# Reshaping a nanobody against a DUF600 family protein

A glycine, the one residue without a side chain, lay at the heart of the site on this DUF600 family protein from Thalassolituus maritimus. Around it were a strand bearing a phenylalanine, a helix rich in acidic residues and a loop tryptophan.

Target sequence: MVNMSLTVDQIYEKIADNIVSSIDQKWEAAFIDFLYFGDAAEYKGTYIPEDGSEKTEFKVGYKNYKLLKELNLLTSTTQEPWNHARYVLSHNGEFSVTFEWDQDLTDEIEANS

Starting nanobody (VHH): QVQLQESGGGLVQAGGSLRLSCAASGSISSFFWSGWYRQAPGKEREFVAGIFSNGITNYADSVKGRFTISRDNAKNTVYLQMNSLKPEDTAVYYCAVGGGGYPVVSLGPGGAYGYWGQGTQVTVSS

The two are predicted to dock like this:
């Protein structure tokens, strides 16, 4: 399937909107950690409530998984590969994405294949 | 793409009120966030107020209870009602949509950047 129908910027914005829709209280920051194994992924969503209570989980959902998988296809290259992305959305509308290569994850996958 | 134009700034006495407007050339309802930042001379741009696509609003502590953000999707306009103004509210006020103040680093092609207006000056005299 060709993934050129969405740009990287569109993916970032759609993930942000999905996070906003998934949290029904005021929050300071929300996070998605995405670990990509090729044929599977792990993903976890957490947020920091505005009231100072403990970091709380939210359901990332299949929609965000698909967007993050597409993001991997568009942005992970032989020269700059990644298998871990961290998406951060702040209450002030700012967001950031960092990509990492987790060699321990890669070694685990290869050992079990 | 989207162009933003602020209006409603000006000179006002402390204790007074102003209403800022931000008109967008496109639909503001399609952005996950819209809001206001401000920048005083010699200081970094700071968050003032924002409204998410689901209607949740957020405010900087310094303006809570005095400022109210709202939007009119039919007019593609975001408003900032500023009451009980103080001299420390003096700044250039910028409207932004999308990710406003997009993070310093994007690791992907093209990166994601918010759209910003030109700014409107608010001056509060004592």
């Amino acid at each position: 399937m060709v993934n050129m129908s969405l740009t990287v910027d569109q993916i970032y914005e759609k993930i942000a909107d999905n996070i906003v829709s998934s949290i029904d209280q005021k929050w300071e920051a929300a996070f998605i950690d995405f670990l990509y194994f090729g044929d599977a992924a792990e993903y976890k969503g957490t947020y920091i409530p505005e009231d100072g209570s403990e970091k709380t989980e939210f359901k990332v959902g299949y929609k965000n998984y698909k967007l993050l998988k597409e993001l991997n296809l568009l942005t992970s290259t032989t020269q700059e590969p990644w298998n871990h992305a961290r998406y951060v959305l702040s209450h002030n509308g700012e967001f950031s994405v960092t990509f990492e290569w987790d060699q321990d994850l890669t070694d685990e996958i290869e050992a079990n294949s | 793409q989207v162009q933003l134009q602020e209006s409603g700034g000006g000179l006002v006495q402390a204790g007074g009120s102003l209403r800022l407007s931000c008109a967008a050339s496109g639909s503001i309802s399609s952005f996950f966030w819209s809001g206001w930042y401000r920048q005083a001379p010699g200081k970094e741009r700071e968050f003032v107020a924002g409204i998410f696509s689901n209607g949740i609003t957020n405010y900087a502590d310094s303006v809570k209870g005095r400022f109210t953000i709202s939007r009119d999707n039919a007019k593609n306009t975001v408003y900032l009602q500023m009451n009980s103004l103080k001299p420390e509210d003096t700044a250039v006020y910028y409207c932004a949509v999308g990710g406003g103040g997009y993070p310093v680093v994007s690791l992907g092609p093209g990166g994601a950047y918010g759209y910003w207006g030109q700014g409107t000056q608010v001056t509060v005299s004592s």

All structures and outcomes here came from computation, and none was measured in an experiment. Numbering runs sequentially along each chain.

At the start, the binder's CDR1 covered that glycine, target G93, with F32 and W33. In CDR2, F52 rested against target V20, W27 and H91, while S53 and N54 hydrogen-bonded to the helix. Framework residues Y37 and F47 met target N92, and CDR3 reached target F95 through Y102 and P103.

## Variant 1: F52A and N54D

F52A with N54D gave a far poorer predicted binder than the starting design, and no reliable complex could be modelled. Alanine removed the ring lying against target V20, W27 and H91. Aspartate lacks the amide with which N54 had bonded to the target's V20 backbone, and it added negative charge near an acidic helix. Either could explain the loss.

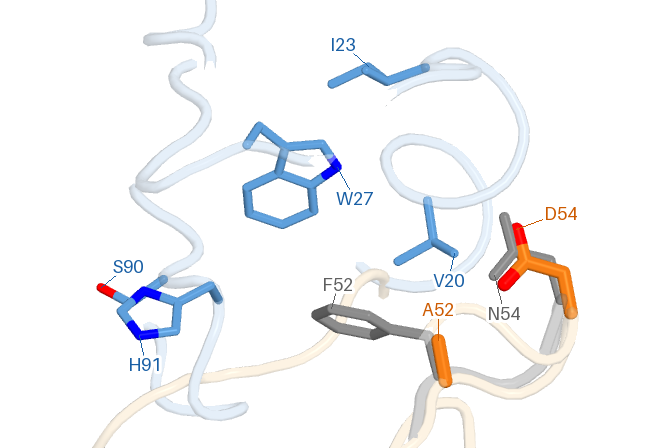
F52A and N54D laid onto the earlier pose near target V20, W27 and H91, with old side chains gray, new ones orange and target residues blue. Throughout, dashed lines are the polar contacts of just the one model drawn; the text counts only contacts that most of the models share.

## Variant 2: P103F and G111Y

The CDR3 mutations P103F and G111Y came out ahead in the prediction and were carried forward. Their own contacts did not explain why: position 103 lost its contact with target F95, and neither new ring engaged the target steadily. Binder Y113 gained a hydrogen bond to target E13, however, so replacing proline and glycine may have repositioned the loop.

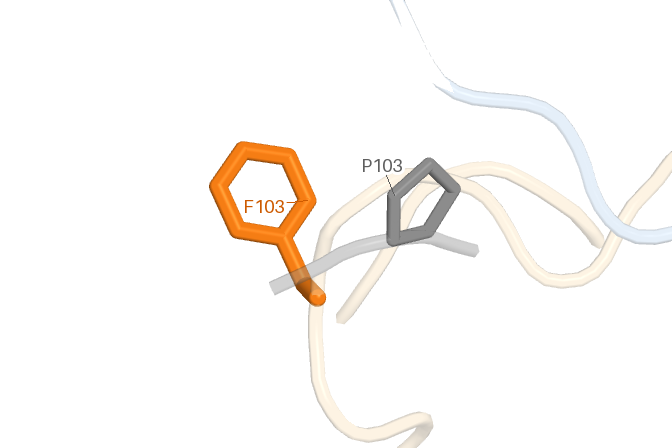
P103F, with the old binder laid onto the new pose and no target residue near enough to draw.

## Variant 3: F32N, Y102S and Y113I

Together, F32N, Y102S and Y113I were strongly disfavored by the calculation, which found no dependable placement. F32 had bridged the target's helix and strands, touching A16, L89, G93 and F95 among others. Y113 had lain against target D9, E13 and F95, whereas Y102 only grazed the surface. Losing the rings at 32 and 113 probably mattered most.

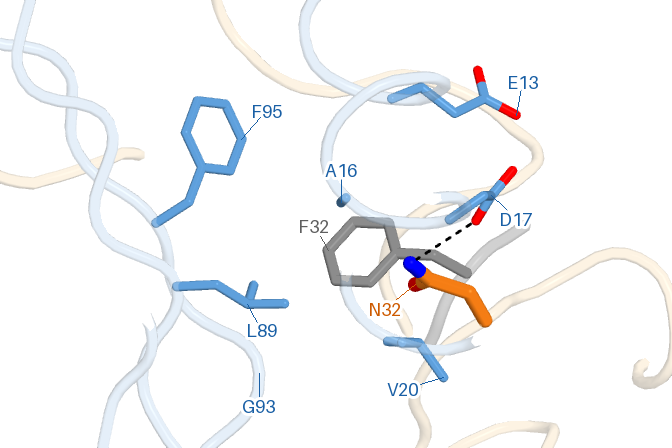
F32N among target E13, A16, D17, L89, G93 and F95.

## Variant 4: F32Y, F52Y and G101V

The variant with F32Y, F52Y and G101V fell far behind the best design so far in the prediction. Its contacts did not account for this. Both tyrosines kept their packing partners and bonded to target backbone, Y32 at G93 and Y52 at S90 and H91. V101 paired with the backbone of target F95, although position 32 lost a backbone bond to target E13. A buried hydroxyl must shed its water, so new hydrogen bonds need not bring a gain.

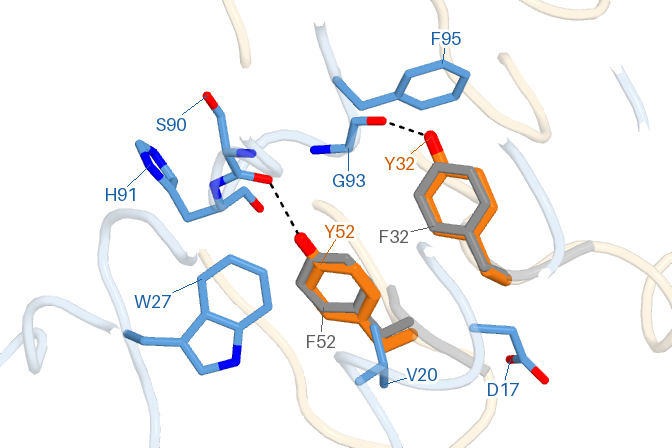
F32Y and F52Y beside target V20, W27, S90, H91 and G93.

## Variant 5: F52H, G100S and Y113F

Combining F52H, G100S and Y113F was predicted to be highly deleterious and left the binding mode uncertain. Histidine offered target V20 and W27 a smaller, more polar ring. Serine may have disturbed the backbone bond between binder G100 and target G93, and F113 lacked the hydroxyl for bonding to target E13. These effects could not be separated.

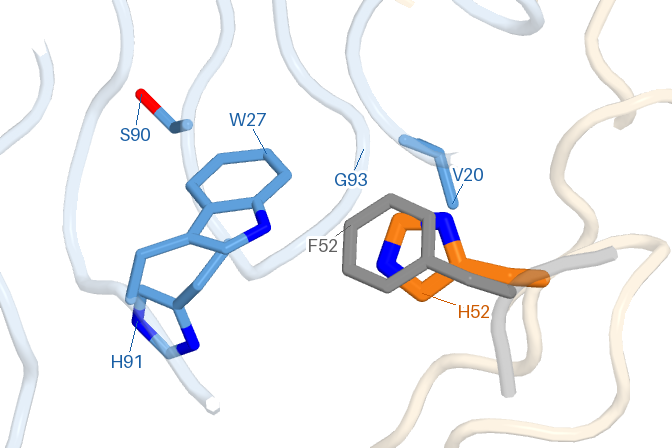
F52H with target V20, W27, S90, H91 and G93.

## Variant 6: I56G, N58A and G101T

With I56G, N58A and G101T, the nanobody underperformed badly in silico and could not be placed with confidence. I56 had leaned on target K26, while N58 had only brushed the target's loops and G101 its E94. Such light contacts hardly explained so large a drop; altered loop shapes were one possibility.

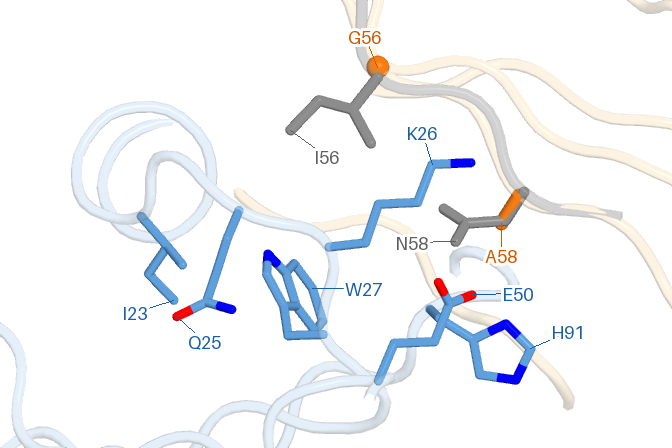
I56G and N58A laid onto the earlier pose near target K26, W27, E50 and H91.

## Variant 7: F32Y, Y102F and F103V

F32Y, Y102F and F103V made a better predicted binder, which became the best design so far. Y32 sat against target A16, D17 and L89 and hydrogen-bonded to the G93 backbone, which glycine leaves accessible. The compact V103 found hydrophobic partners in target Y12 and F95, where F103 had found none, and position 102 remained peripheral. Binder F52, I56 and L107 also gained contacts with target G93, Q25 and E80, respectively.

Since F32Y was accommodated here, the loss in variant 4 more likely came from F52Y or G101V.

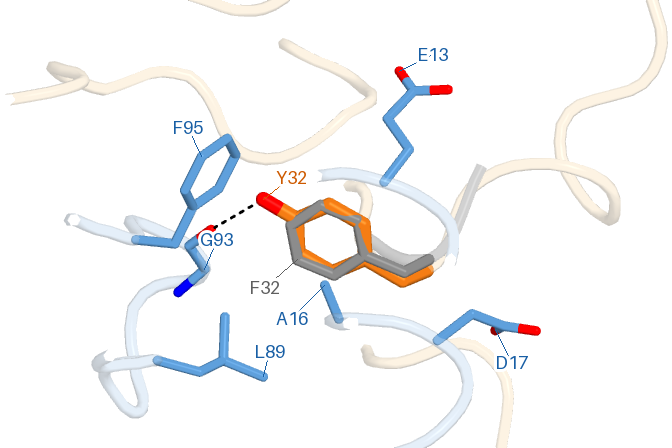
F32Y next to target A16, D17, L89 and G93.

## Variant 8: N54D and Y113V

The calculation heavily disfavored N54D with Y113V and yielded no trustworthy complex. As in variant 1, aspartate could not donate the hydrogen bond that N54 offered the target's V20 backbone. Valine was probably also too short to span target D9, E13 and F95 as tyrosine had.

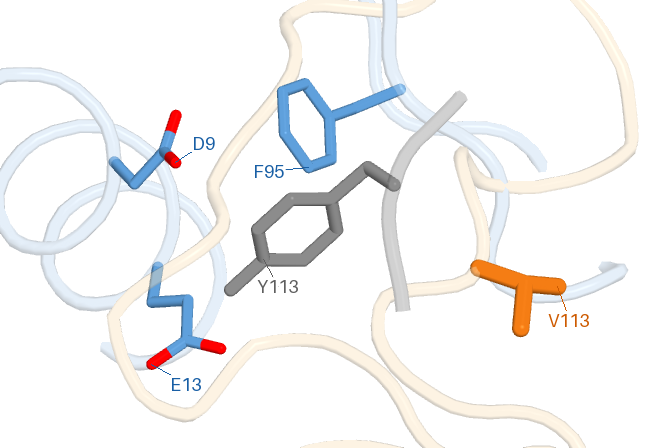
Y113V laid onto the earlier pose beside target D9, E13 and F95.

## Variant 9: L107K and Y111G

L107K plus Y111G was predicted to be neutral, and the pair was not kept. Where leucine had touched target E80, lysine bonded to the backbone of target P81 and lay against F99. Glycine, meanwhile, gave up the hydrogen bond from Y111 to target D9. A gain and a loss may have cancelled.

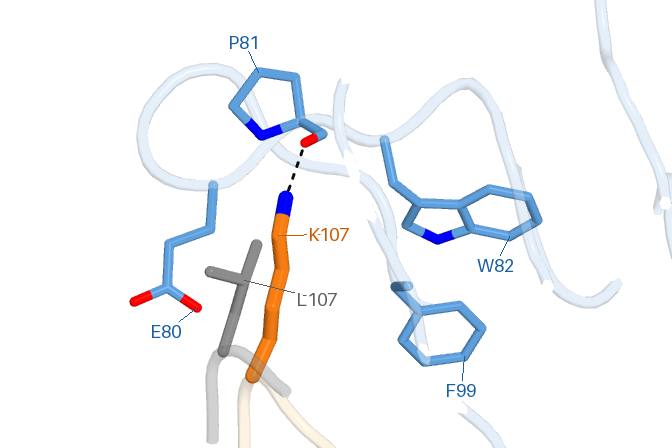
L107K near target E80, P81, W82 and F99.

## Variant 10: W33L, F52L and N54I

W33L, F52L and N54I produced a much poorer predicted binder with no well-defined position. Leucines replaced the flat rings that had covered target N92 and G93 from position 33, and V20, W27 and H91 from position 52. Isoleucine removed the side-chain bond to the target's V20 backbone. Hydrophobicity alone apparently could not substitute for shape and hydrogen bonding.

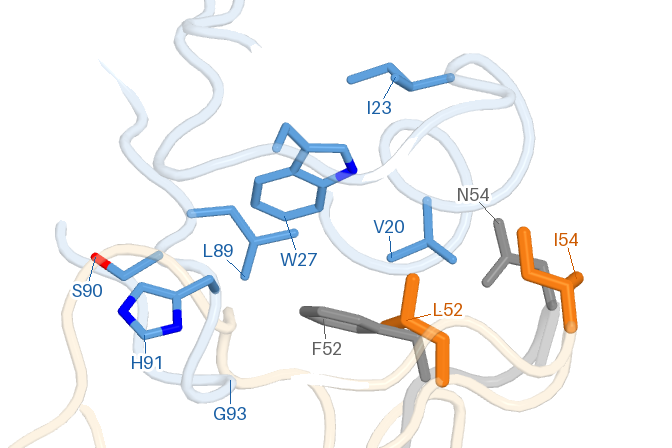
F52L and N54I laid onto the earlier pose near target V20, I23, W27 and H91.

## Variant 11: W33Y, F52H and V103I

The set W33Y, F52H and V103I came out far behind in the prediction, without a credible arrangement on the target. Position 33 stayed aromatic, and position 103, previously against target Y12 and F95, stayed aliphatic. That made F52H, shared with variant 5, the likeliest cause, though it was never tested alone.

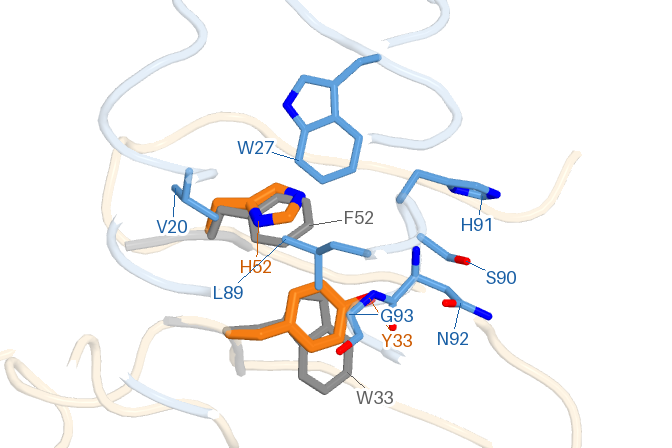
W33Y and F52H laid onto the earlier pose by target V20, W27, H91, N92 and G93.

## Variant 12: F52W, S106W and Y111H

Introducing F52W, S106W and Y111H was predicted to be strongly deleterious. W52 kept the old partners and also reached target L89 and S90, but binder I56 lost target Q25, perhaps because the larger ring displaced CDR2. W106 forfeited serine's bond to the backbone of target F99, and H111 merely skimmed target E94 instead of bonding to D9.

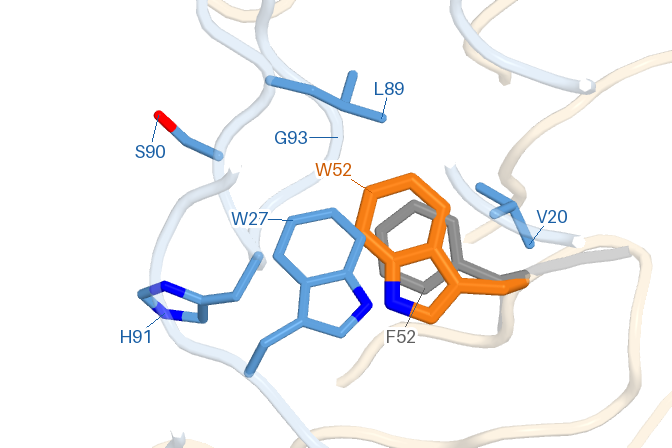
F52W among target V20, W27, L89, S90 and H91.

## Variant 13: G99M, F102Y and L107V

G99M, F102Y and L107V underperformed the best design so far in silico. None of the new residues held a steady contact. Positions 99 and 102 had been marginal already, but L107 had touched target E80. Binder V103, S106 and Y111 also lost their links to target F95, F99 and D9, respectively, suggesting a wider shift of CDR3.

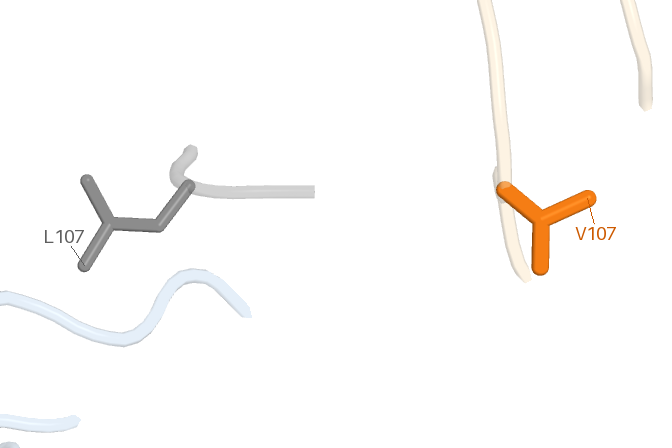
L107V, with the old binder laid onto the new pose and no target residue within drawing range.

## Variant 14: W33F, L107R and Y113F

W33F, L107R and Y113F were favored by the calculation and carried forward together. F33 still covered target N92 and G93. F113 stayed against target D9, E13 and F95 without the hydrogen bond to E13, suggesting that the ring mattered more than the hydroxyl.

Arginine, long and rich in hydrogen-bond donors, retained leucine's contact with target E80, bonded to the E80 and P81 backbone and reached F99. Nearby, binder S106 paired with the backbone of target V97 and binder V105 met target Y12. In CDR2, N58 bonded to the target's H91 backbone. No single mutation could be credited.

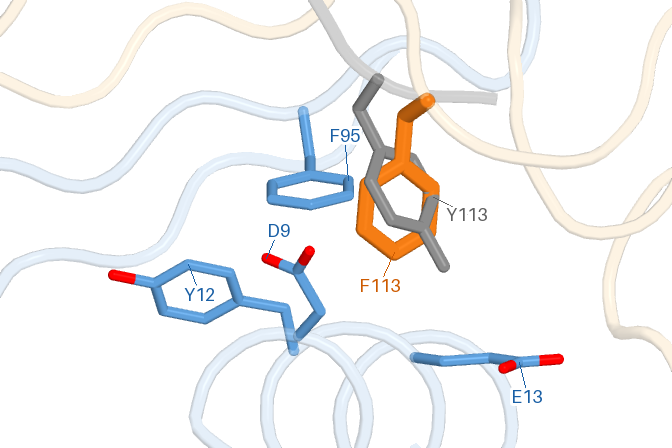
Y113F beside target D9, Y12, E13 and F95.

## Variant 15: F52I, R107L and Y111A

F52I, R107L and Y111A made a far poorer predicted binder whose placement was unresolved. They removed the ring facing target V20 and W27, arginine's bonds to the target's E80 and P81 backbone, and the bond to target D9. Leucine at 107 and a small residue at 111 had each been tolerated earlier, so suspicion fell mainly on F52I.

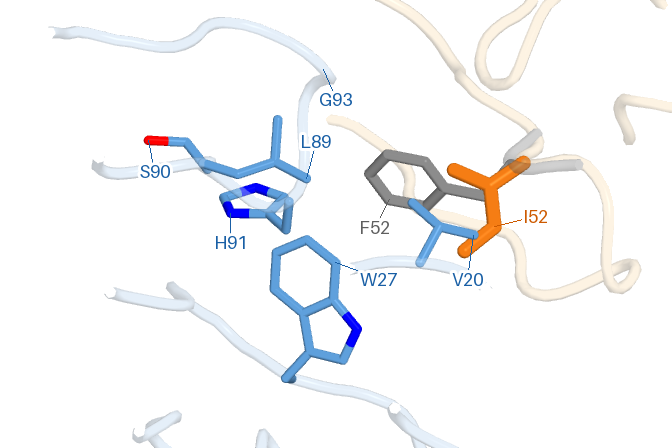
F52I laid onto the earlier pose near target V20, W27, H91 and G93.

## Variant 16: S30G, G100L and V104N

S30G, G100L and V104N came out about level with the best design so far in the prediction and were not adopted. G30 lost only a glancing contact with target D17. L100 settled against target G93 and E94, which glycine had only grazed, and paired with the F95 backbone. N104 kept its backbone bond to target V97 but lost that to F95. Binder V103, V105 and S106 lost contacts too, so the loop seemed to trade one grip for another.

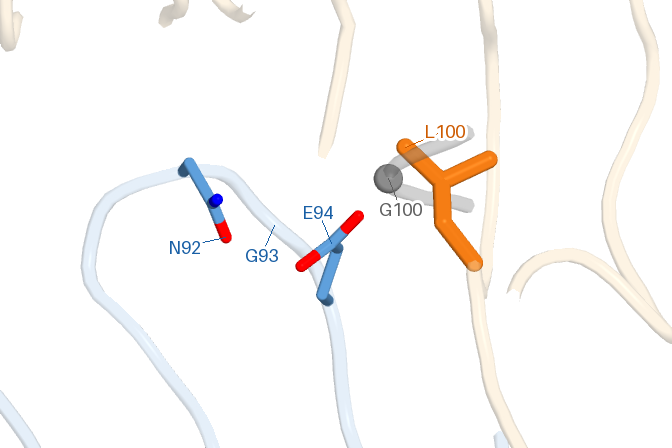
G100L alongside target N92, G93 and E94.

## The resulting design

Variant 14 was the best overall and a far better predicted binder than the start, with a confidently modelled interface. It carried F32Y, W33F, Y102F, P103V, L107R, G111Y and Y113F.

Final sequence: QVQLQESGGGLVQAGGSLRLSCAASGSISSFYFSGWYRQAPGKEREFVAGIFSNGITNYADSVKGRFTISRDNAKNTVYLQMNSLKPEDTAVYYCAVGGGGFVVVSRGPGYAFGYWGQGTQVTVSS

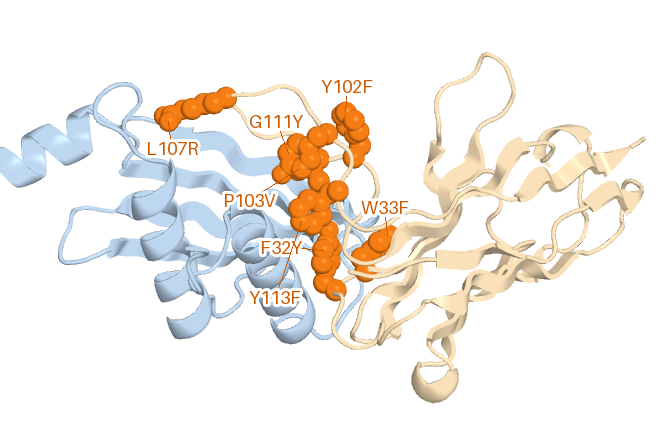
The final complex, with the target pale blue, the binder pale orange and side chains that differ from the start as orange spheres.

## What this target wants from a binder

The predictions favored an aromatic cluster around target G93: tyrosine at binder position 32 to reach its backbone, phenylalanine or tryptophan at 33, and phenylalanine at 52 against target V20, W27 and H91. Beside them, the favored designs kept S53 bonded to target D17 and N54 bonded to target backbone.

In CDR3, they favored backbone pairing from positions 104 and 106 along the target strand from F95 to F99, with valines at 103 and 105 against the target's aromatic residues. They also favored a long hydrogen-bond donor such as arginine at 107, near target E80 and P81, and a ring at 113 across target D9, E13 and F95. Tyrosine at 111 supplied a bond to target D9 but appeared less essential.

The calculations argued most consistently against replacing binder F52, since every variant that did so fell far behind, whether the substitute was smaller, larger, aliphatic or more polar. They also disfavored variants that replaced N54, made 113 aliphatic or put a branched side chain at 101. Because mutations always came in groups, each of these preferences remained an inference.